A binder to this site on bacterial phosphoribosylpyrophosphate synthetase faces a mixed chemical problem. Nonpolar side chains from a helix and neighboring strands lie among charged groups and exposed backbone, and covering them displaces water from polar atoms that then need new partners.

Target sequence: MILSQSNTLTEDIAAARVAGFTSDFMYRDGRLLCRTNDRWYQIKDLTLIEYCRHEGMNDPSDSSILFLIETNDSIKGCLTSAYGKDADTDLIDFVMSLEKKEK

Starting minibinder, 89 residues: RRELLRALRELFIEAAKEKENEDTYHEHYHRFRRILRRYLGEEEEEEEEEEDEEEREIKRELRRLFIIFLFGPVKLDDALRELERILRR

In silico complex, binder last:
């Protein structure tokens, strides 16, 4: 496992980069944009590798989820989302709908 | 509608037993999606304009509820009350 709840978000992002997850993804309108190569990916193109929650430093309700995602053309990257009272539910629904890599 | 409520209540209760183990959340979310598809219809189109606006709003509210229940601090009893409220209309 790359991620740990005992790590900070910053520590887990660093661990992900060491493991090859060096791209940054952005969710928009039912698709994922890889900001590194400017390509768009749909659900069928993506695999969820790991995810982990991180509590907010000042307020537990400002917590985030870090997602590690790999594309069918072997791009590995990170996506983050809020999940507290301002949760990005469309983003979370999209990512949780992906197939997950079995451990 | 009553079968949907029963199925979702069972899922929420099952997920609550394993809330400490994040590895189970993805599996529970896919069960959630299967339940919604079974009782509220197939949604294979990328567009959702053909659905009843009321049904689409119910799906959105249920998704939001399950997400904040799984990842957030919502207690099981509160989640079940909200589930019942959403499905009663």
């Amino acid at each position: 496992m790359i991620l740990s709840q005992s790590n900070t978000l910053t520590e887990d992002i660093a661990a992900a980069r060491v493991a090859g997850f060096t791209s940054d993804f952005m969710y928009r309108d039912g698709r994922l944009l890889c900001r590194t190569n400017d390509r768009w990916y749909q659900i069928k193109d993506l695999t969820l590798i790991e995810y982990c929650r991180h509590e907010g430093m000042n307020d537990p309700s400002d917590s985030s989820i870090l997602f590690l995602i790999e594309t069918n053309d072997s791009i590995k990257g990170c996506l983050t989302s809020a999940y507290g009272k301002d949760a990005d539910t469309d983003l979370i629904d999209f990512v949780m709908s992906l197939e997950k890599k079995e451990k | 509608r009553r079968e949907l409520l029963r199925a979702l209540r069972e899922l929420f209760i099952e997920a609550a037993k394993e809330k400490e183990n994040e590895d189970t959340y993805h599996e529970h979310y896919h069960r959630f999606r299967r339940i919604l598809r079974r009782y509220l219809g197939e949604e294979e189109e990328e567009e959702e304009e053909e659905e009843d606006e009321e049904e689409r709003e119910i799906k959105r509210e249920l998704r939001r509820l399950f997400i904040i229940f799984l990842f957030g601090p919502v207690k099981l009893d509160d989640a079940l009350r909200e589930l019942e409220r959403i499905l009663r209309r």

All structures and effects on binding described here are predicted by computation, and none is measured in the laboratory. Edits are always to the binder, and each design is built on and compared with the best design so far.

## Design 1

Glutamate 22 to threonine is paired with isoleucine 67 to tyrosine. Glu22, on helix 2, forms a salt bridge with target Arg53 and hydrogen bonds with Gln5 and Tyr51. Ile67, on helix 3, rests against target Thr89, Ile92 and Asp93.

The calculation strongly disfavors the pair and finds no reliable binding arrangement. Lost charge pairing, crowding by the ring, or both could be responsible.

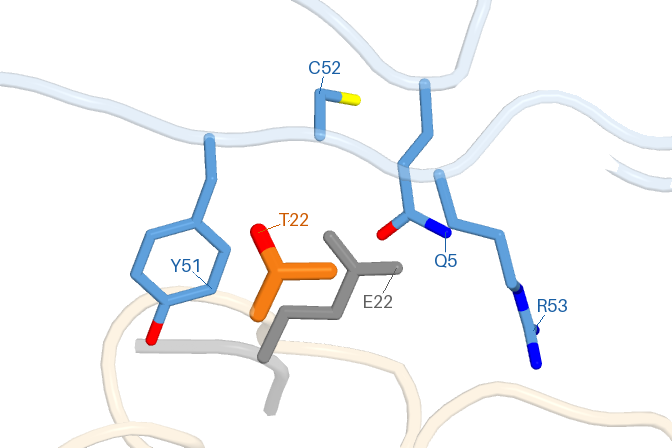
Glutamate 22 (gray) to threonine (orange), with target Gln5, Tyr51, Cys52 and Arg53 in blue. These views use one predicted model apiece and draw its polar contacts as dashes; the discussion ignores those that don't recur across predictions.

## Design 2

Lysine 59 to tyrosine alters a helix 3 residue with no persistent target contact.

The modelled interface improves, and Tyr59 is carried forward. It makes no lasting contact either, so the contacts do not explain the gain.

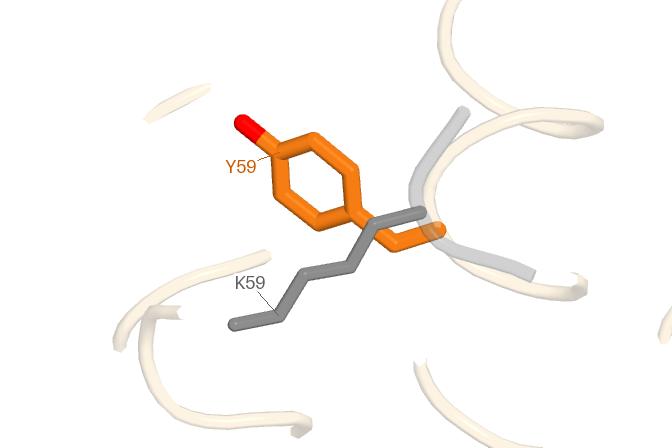
Lysine 59 to tyrosine, with no target residue near enough to draw.

## Design 3

Tyrosine 25 to phenylalanine removes a hydroxyl on helix 2, where Tyr25 meets target Tyr51 through packing and a backbone hydrogen bond.

The prediction is essentially unchanged, and Tyr25 stays. Phenylalanine keeps both interactions and also touches target Arg53, suggesting that the hydroxyl is dispensable.

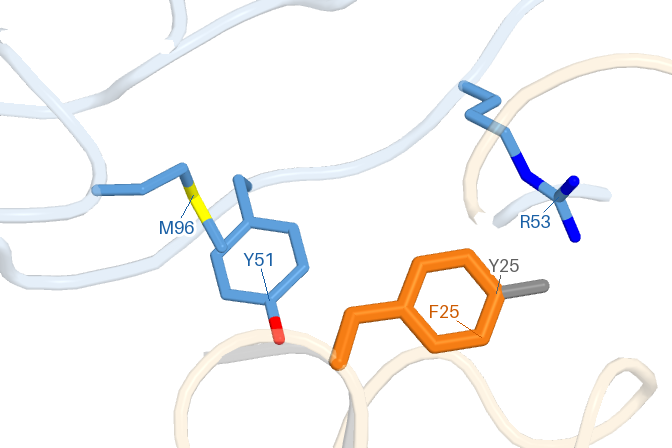
Tyrosine 25 to phenylalanine, beside target Tyr51, Arg53 and Met96.

## Design 4

Glutamate 22 to phenylalanine replaces the charged partner of target Arg53. Phenylalanine 71 to glutamine replaces a helix 3 ring nestled among target Ile65, Tyr83, Ile92 and Met96.

The modelled interface deteriorates sharply. Phe22 lies against the target strands but offers no salt bridge, while Gln71 reaches only target Tyr83 and the Gly84 backbone. The new contacts probably cannot repay the lost charge pairing and nonpolar burial.

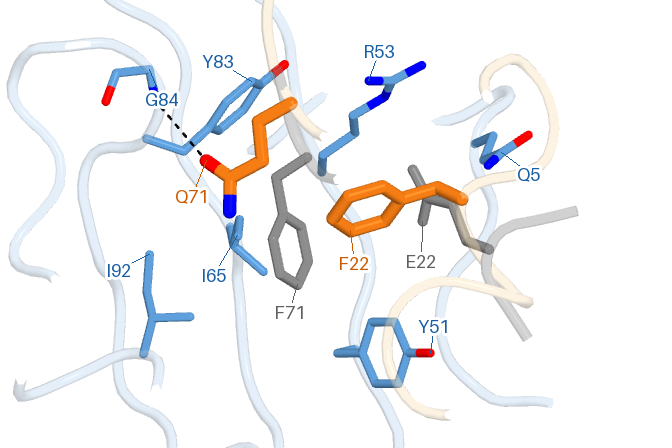
Phenylalanine 71 to glutamine and glutamate 22 to phenylalanine, with target Arg53, Ile65, Tyr83 and Ile92.

## Design 5

Threonine 24 to leucine and leucine 36 to methionine both fall on helix 2. Thr24 grazes target Tyr51, and Leu36 has no regular target partner.

The calculation is indifferent, and neither edit is kept. The replacements remain just as peripheral, which may explain why.

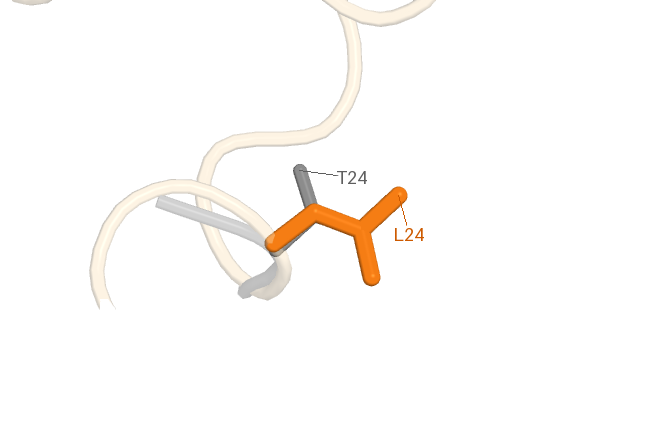
Threonine 24 to leucine, with no target residue within drawing range.

## Design 6

Helix 3 receives arginine 63 to methionine, isoleucine 67 to valine and phenylalanine 71 to asparagine. Arg63 pairs with target Asp90 and Asp93, while Ile67 and Phe71 cover the patch around target Ile92.

This design is heavily disfavored and cannot be placed confidently on the target. Removing charge and nonpolar bulk together plausibly leaves the helix too little to hold on with.

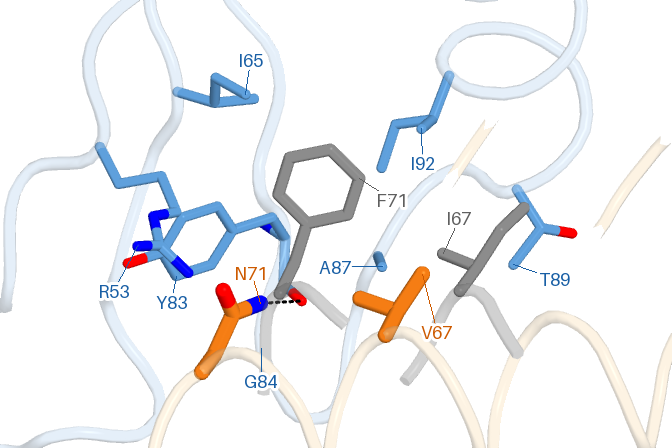
Phenylalanine 71 to asparagine and isoleucine 67 to valine, near target Ile65, Tyr83, Thr89 and Ile92.

## Design 7

Arginine 33 to lysine accompanies isoleucine 67 to alanine. Arg33, on helix 2, forms a salt bridge with target Asp93 and a hydrogen bond with Ser97. Ile67 touches target Thr89 and Ile92.

The modelled interface deteriorates greatly. Lys33 preserves both polar links but no longer packs against target Ser97, and Ala67 loses target Thr89. A gap left by alanine is a likely cause, although neither edit is tested alone.

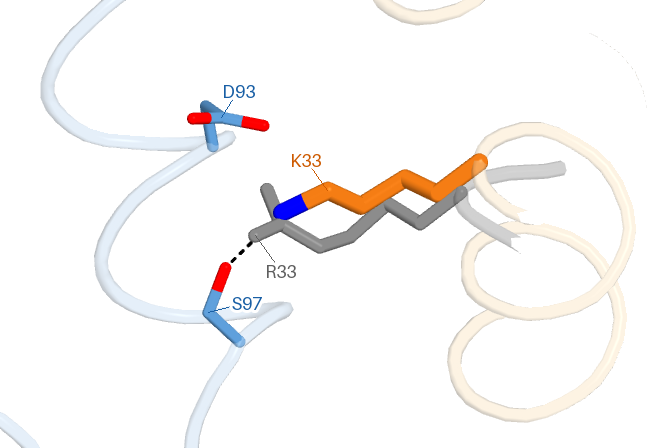
Arginine 33 to lysine, facing target Asp93 and Ser97.

## Design 8

The edits are arginine 63 to valine, arginine 64 to lysine and leucine 70 to tyrosine, all on helix 3. Arg63 pairs with target Asp90 and Asp93, Arg64 leans on target Thr89, and Leu70 brushes target Arg53.

The calculation strongly disfavors the set, and no dependable complex emerges. Lost salt bridges may contribute, as may valine's poor fit in helices.

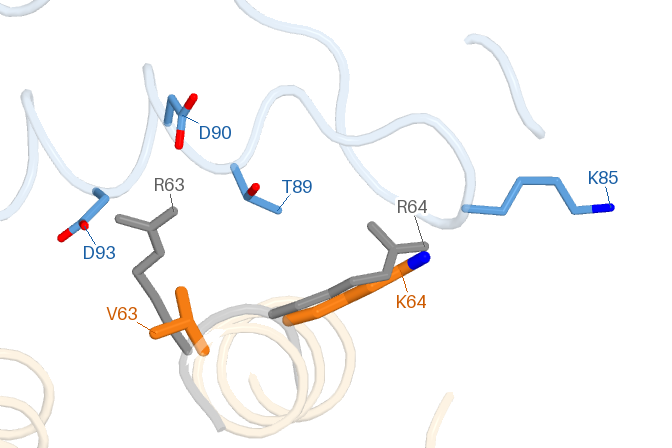
Arginine 63 to valine and arginine 64 to lysine, with target Lys85, Thr89, Asp90 and Asp93.

## Design 9

Glutamate 22 to histidine is the sole edit, replacing the acid that pairs with target Arg53.

The modelled interface deteriorates. His22 still hydrogen bonds with target Gln5, Tyr51 and the Arg53 backbone, but the salt bridge is gone. Negative charge therefore seems useful here, consistent with the threonine and phenylalanine designs.

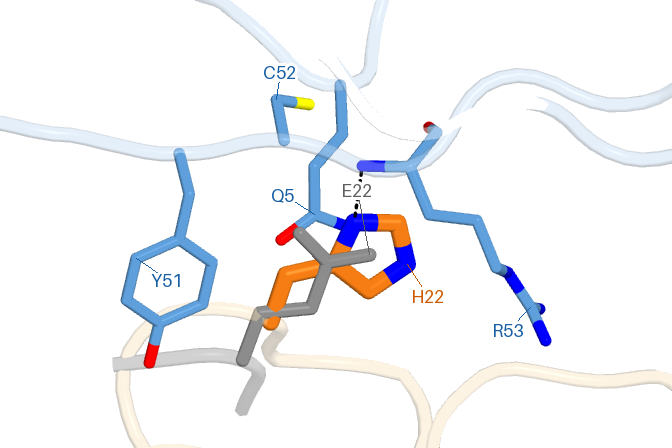
Glutamate 22 to histidine, among target Gln5, Tyr51, Cys52 and Arg53.

## Design 10

Histidine 30 to glutamine comes with leucine 36 to methionine, which lies outside the interface. His30, on helix 2, hydrogen bonds to the backbone of target Met96 and Leu98 and touches Ser97.

The calculation favors this design, and both edits are carried forward. Gln30 keeps only the bond to target Met96. Elsewhere, binder Asp23 gains a salt bridge with target Lys103 and binder Tyr25 engages target Arg53, while binder Arg33 loses its salt bridge. Since design 5 included Met36 without effect, glutamine is the likelier contributor, though unproven.

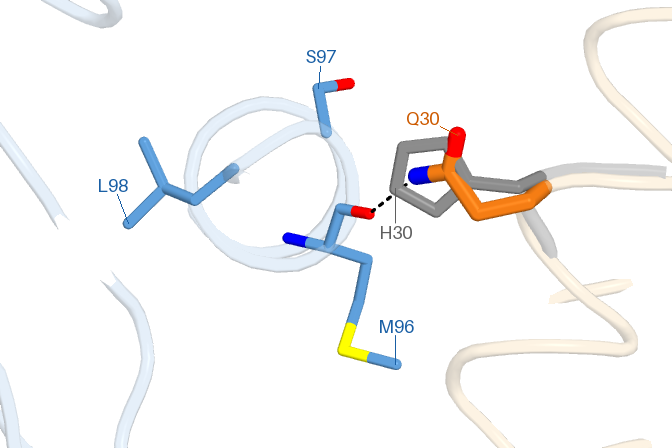
Histidine 30 to glutamine, beside target Met96, Ser97 and Leu98.

## Design 11

Isoleucine 68 to serine shrinks a helix 3 residue that only skims target Gly84.

The modelled interface holds level, and Ile68 stays. Serine skims the same glycine, and despite some contacts lost elsewhere, bulk appears unimportant at this edge.

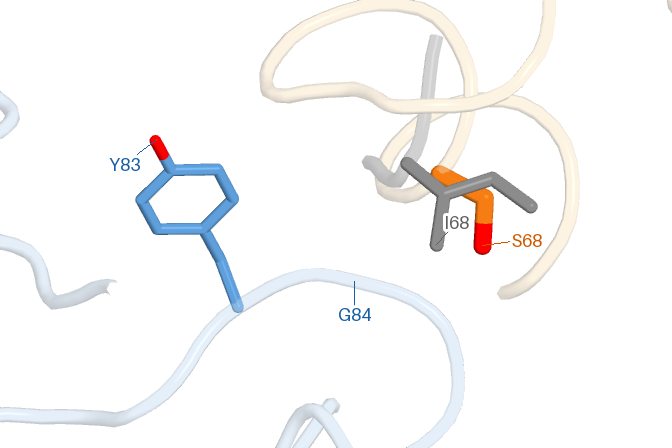
Isoleucine 68 to serine, near target Tyr83 and Gly84.

## Design 12

Tyrosine 25 to phenylalanine returns with two loop edits, glutamate 44 to asparagine and proline 73 to aspartate. Tyr25 now packs and hydrogen bonds with target Tyr51 and Arg53, whereas neither loop residue has a steady target partner.

The modelled interface improves, and all three edits are kept. Phe25 retains the packing without the hydrogen bond to target Arg53, Asn44 stays out of contact, and Asp73 approaches the like charge of target Glu55. These contacts do not account for the gain, and Phe25 alone was neutral earlier.

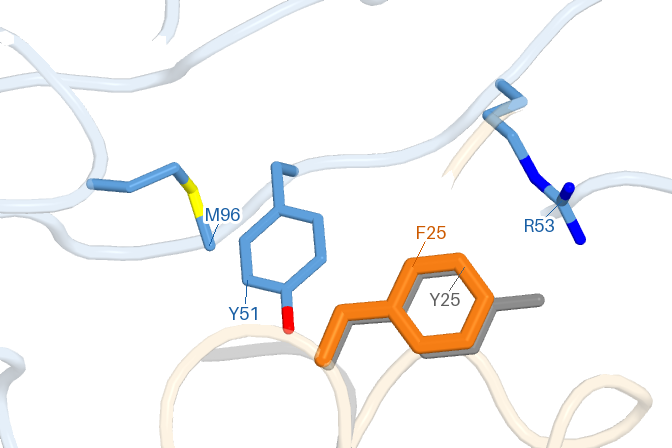
Tyrosine 25 to phenylalanine, with target Tyr51, Arg53 and Met96.

## Design 13

Arginine 64 to isoleucine is combined with glycine 72 to tryptophan. Arg64 rests on target Thr89, and Gly72, in the loop after helix 3, lightly touches target Tyr83.

The pair is strongly disfavored. Ile64 keeps its partner and Trp72 reaches target Ser61, Gly84 and Ile92, but binder Phe71 loses target Tyr83. The large indole may disturb its neighbor, or the loop may need glycine's flexibility.

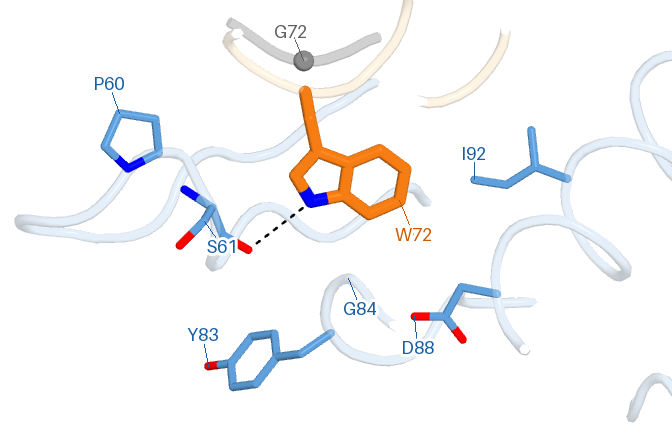
Glycine 72 to tryptophan, among target Ser61, Tyr83, Gly84 and Ile92.

## Design 14

Histidine 26 to tyrosine joins arginine 88 to asparagine, a helix 4 edit outside the interface. His26, on helix 2, sits against target Tyr51, Met96 and Lys100 and bonds to the Met96 and Leu98 backbone.

The calculation shows no clear preference, so neither edit is adopted. Tyr26 keeps that packing, adds target Leu48, and bonds to the target backbone at Leu98 and Lys100, while binder Phe71 loses some packing. Another polar ring can apparently fill this role.

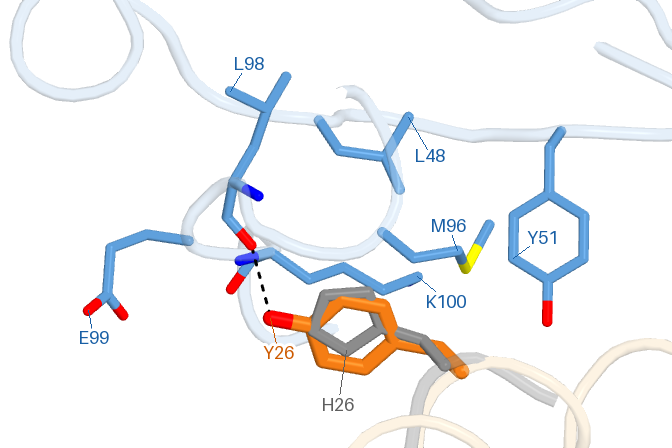
Histidine 26 to tyrosine, with target Leu48, Tyr51, Met96, Leu98 and Lys100.

## Design 15

Histidine 26 to valine removes the ring lying against target Tyr51 and Met96, and isoleucine 67 to phenylalanine enlarges the residue on target Thr89 and Ile92.

The modelled interface deteriorates severely, leaving no trustworthy arrangement. Valine's side chain cannot hydrogen bond, and a ring at 67 may be too large, as suspected in design 1.

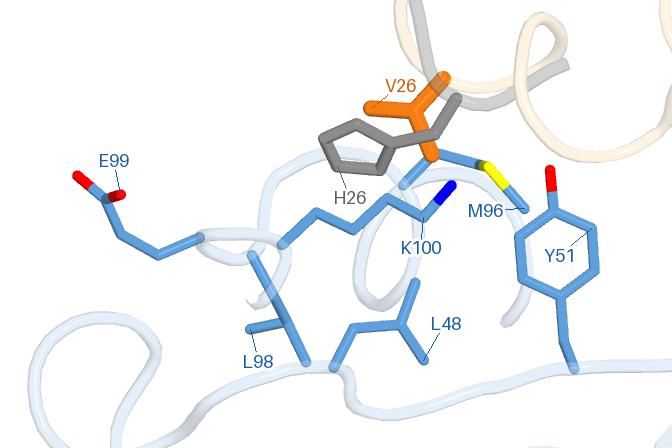
Histidine 26 to valine, with target Tyr51, Met96, Leu98 and Lys100.

## Design 16

This design combines phenylalanine 25 to leucine, glutamine 30 to methionine and arginine 63 to leucine. On the target, the old residues respectively engage Tyr51 and Arg53, the Met96 backbone, and Asp90 and Asp93.

It is disfavored by a wide margin. Leu25 and Leu63 still pack, but the backbone hydrogen bonds from positions 25 and 30 and the salt bridges from 63 disappear. Nonpolar contact seems a poor substitute for them.

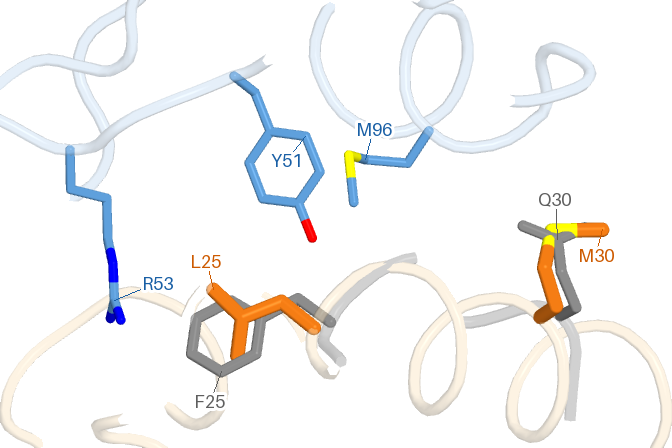
Phenylalanine 25 to leucine and glutamine 30 to methionine, near target Tyr51, Arg53 and Met96.

## Design 17

Helix 2 takes glutamate 22 to glutamine, phenylalanine 25 to aspartate and glutamine 30 to lysine. Glu22 and Phe25 both contact target Tyr51 and Arg53, and Gln30 bonds to the target Met96 backbone.

The modelled interface deteriorates steeply. Gln22 and Asp25 both lose target Arg53, and Lys30 scarcely reaches target Met96. An acid at 25 apparently cannot stand in for one at 22, though any of the edits may contribute.

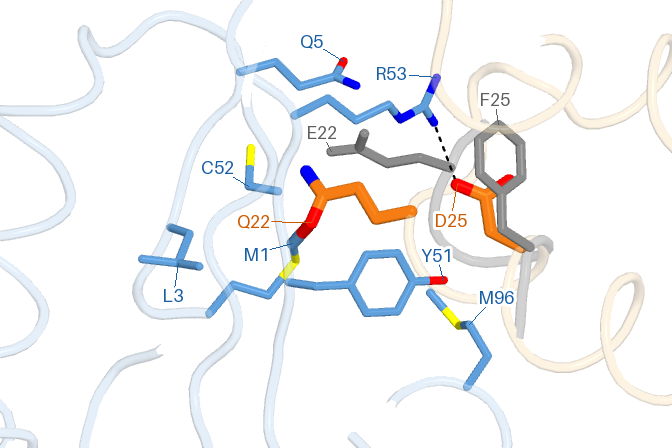
Glutamate 22 to glutamine and phenylalanine 25 to aspartate, with target Gln5, Tyr51, Cys52 and Arg53.

## Design 18

Glutamine 30 to histidine restores the starting residue beside the target Met96 backbone, and arginine 63 to glutamine neutralizes the partner of target Asp90 and Asp93.

The calculation disfavors the pair. His30 keeps the backbone bond and touches target Ser97, while Gln63 trades the salt bridges for a hydrogen bond to target Asp93. The missing charge may matter, but so may the partial reversal of design 10.

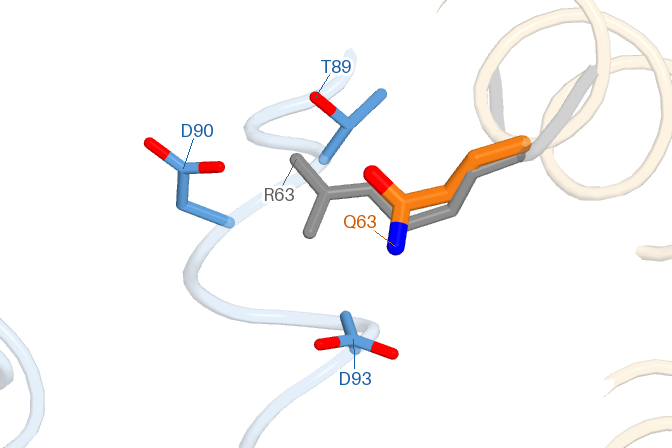
Arginine 63 to glutamine, facing target Thr89, Asp90 and Asp93.

## What the target wants

Design 12 is the best overall, and the calculation favors it greatly over the start. It carries Phe25, Gln30, Met36, Asn44, Tyr59 and Asp73.

Final sequence: RRELLRALRELFIEAAKEKENEDTFHEHYQRFRRIMRRYLGEENEEEEEEEDEEEREIYRELRRLFIIFLFGDVKLDDALRELERILRR

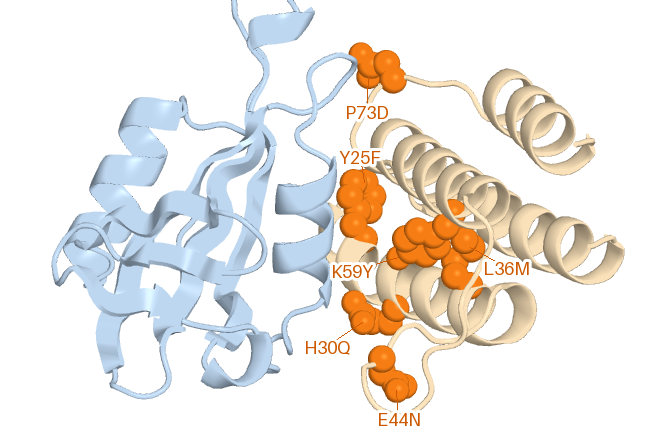
The final complex, with the target pale blue, the binder pale orange and side chains that differ from the start as orange spheres.

On binder helix 2, the predictions favor an acid at 22 for target Arg53, an aromatic ring at 25 against target Tyr51, and a hydrogen-bonding ring at 26 and glutamine at 30 for the target backbone around Met96. Binder Tyr29 contacts target Asp93 and Met96 but is never varied. On helix 3, they favor arginine at 63 for target Asp90 and Asp93, with isoleucine at 67 and phenylalanine at 71 covering the nonpolar patch around target Ile92.

The predictions disfavor designs that neutralize binder position 22 or 63, resize 67, make 71 polar or put tryptophan at 72, although only position 22 among these is tested alone. Positions with little target contact are more tolerant, and editing them can bring predicted gains that contacts do not explain.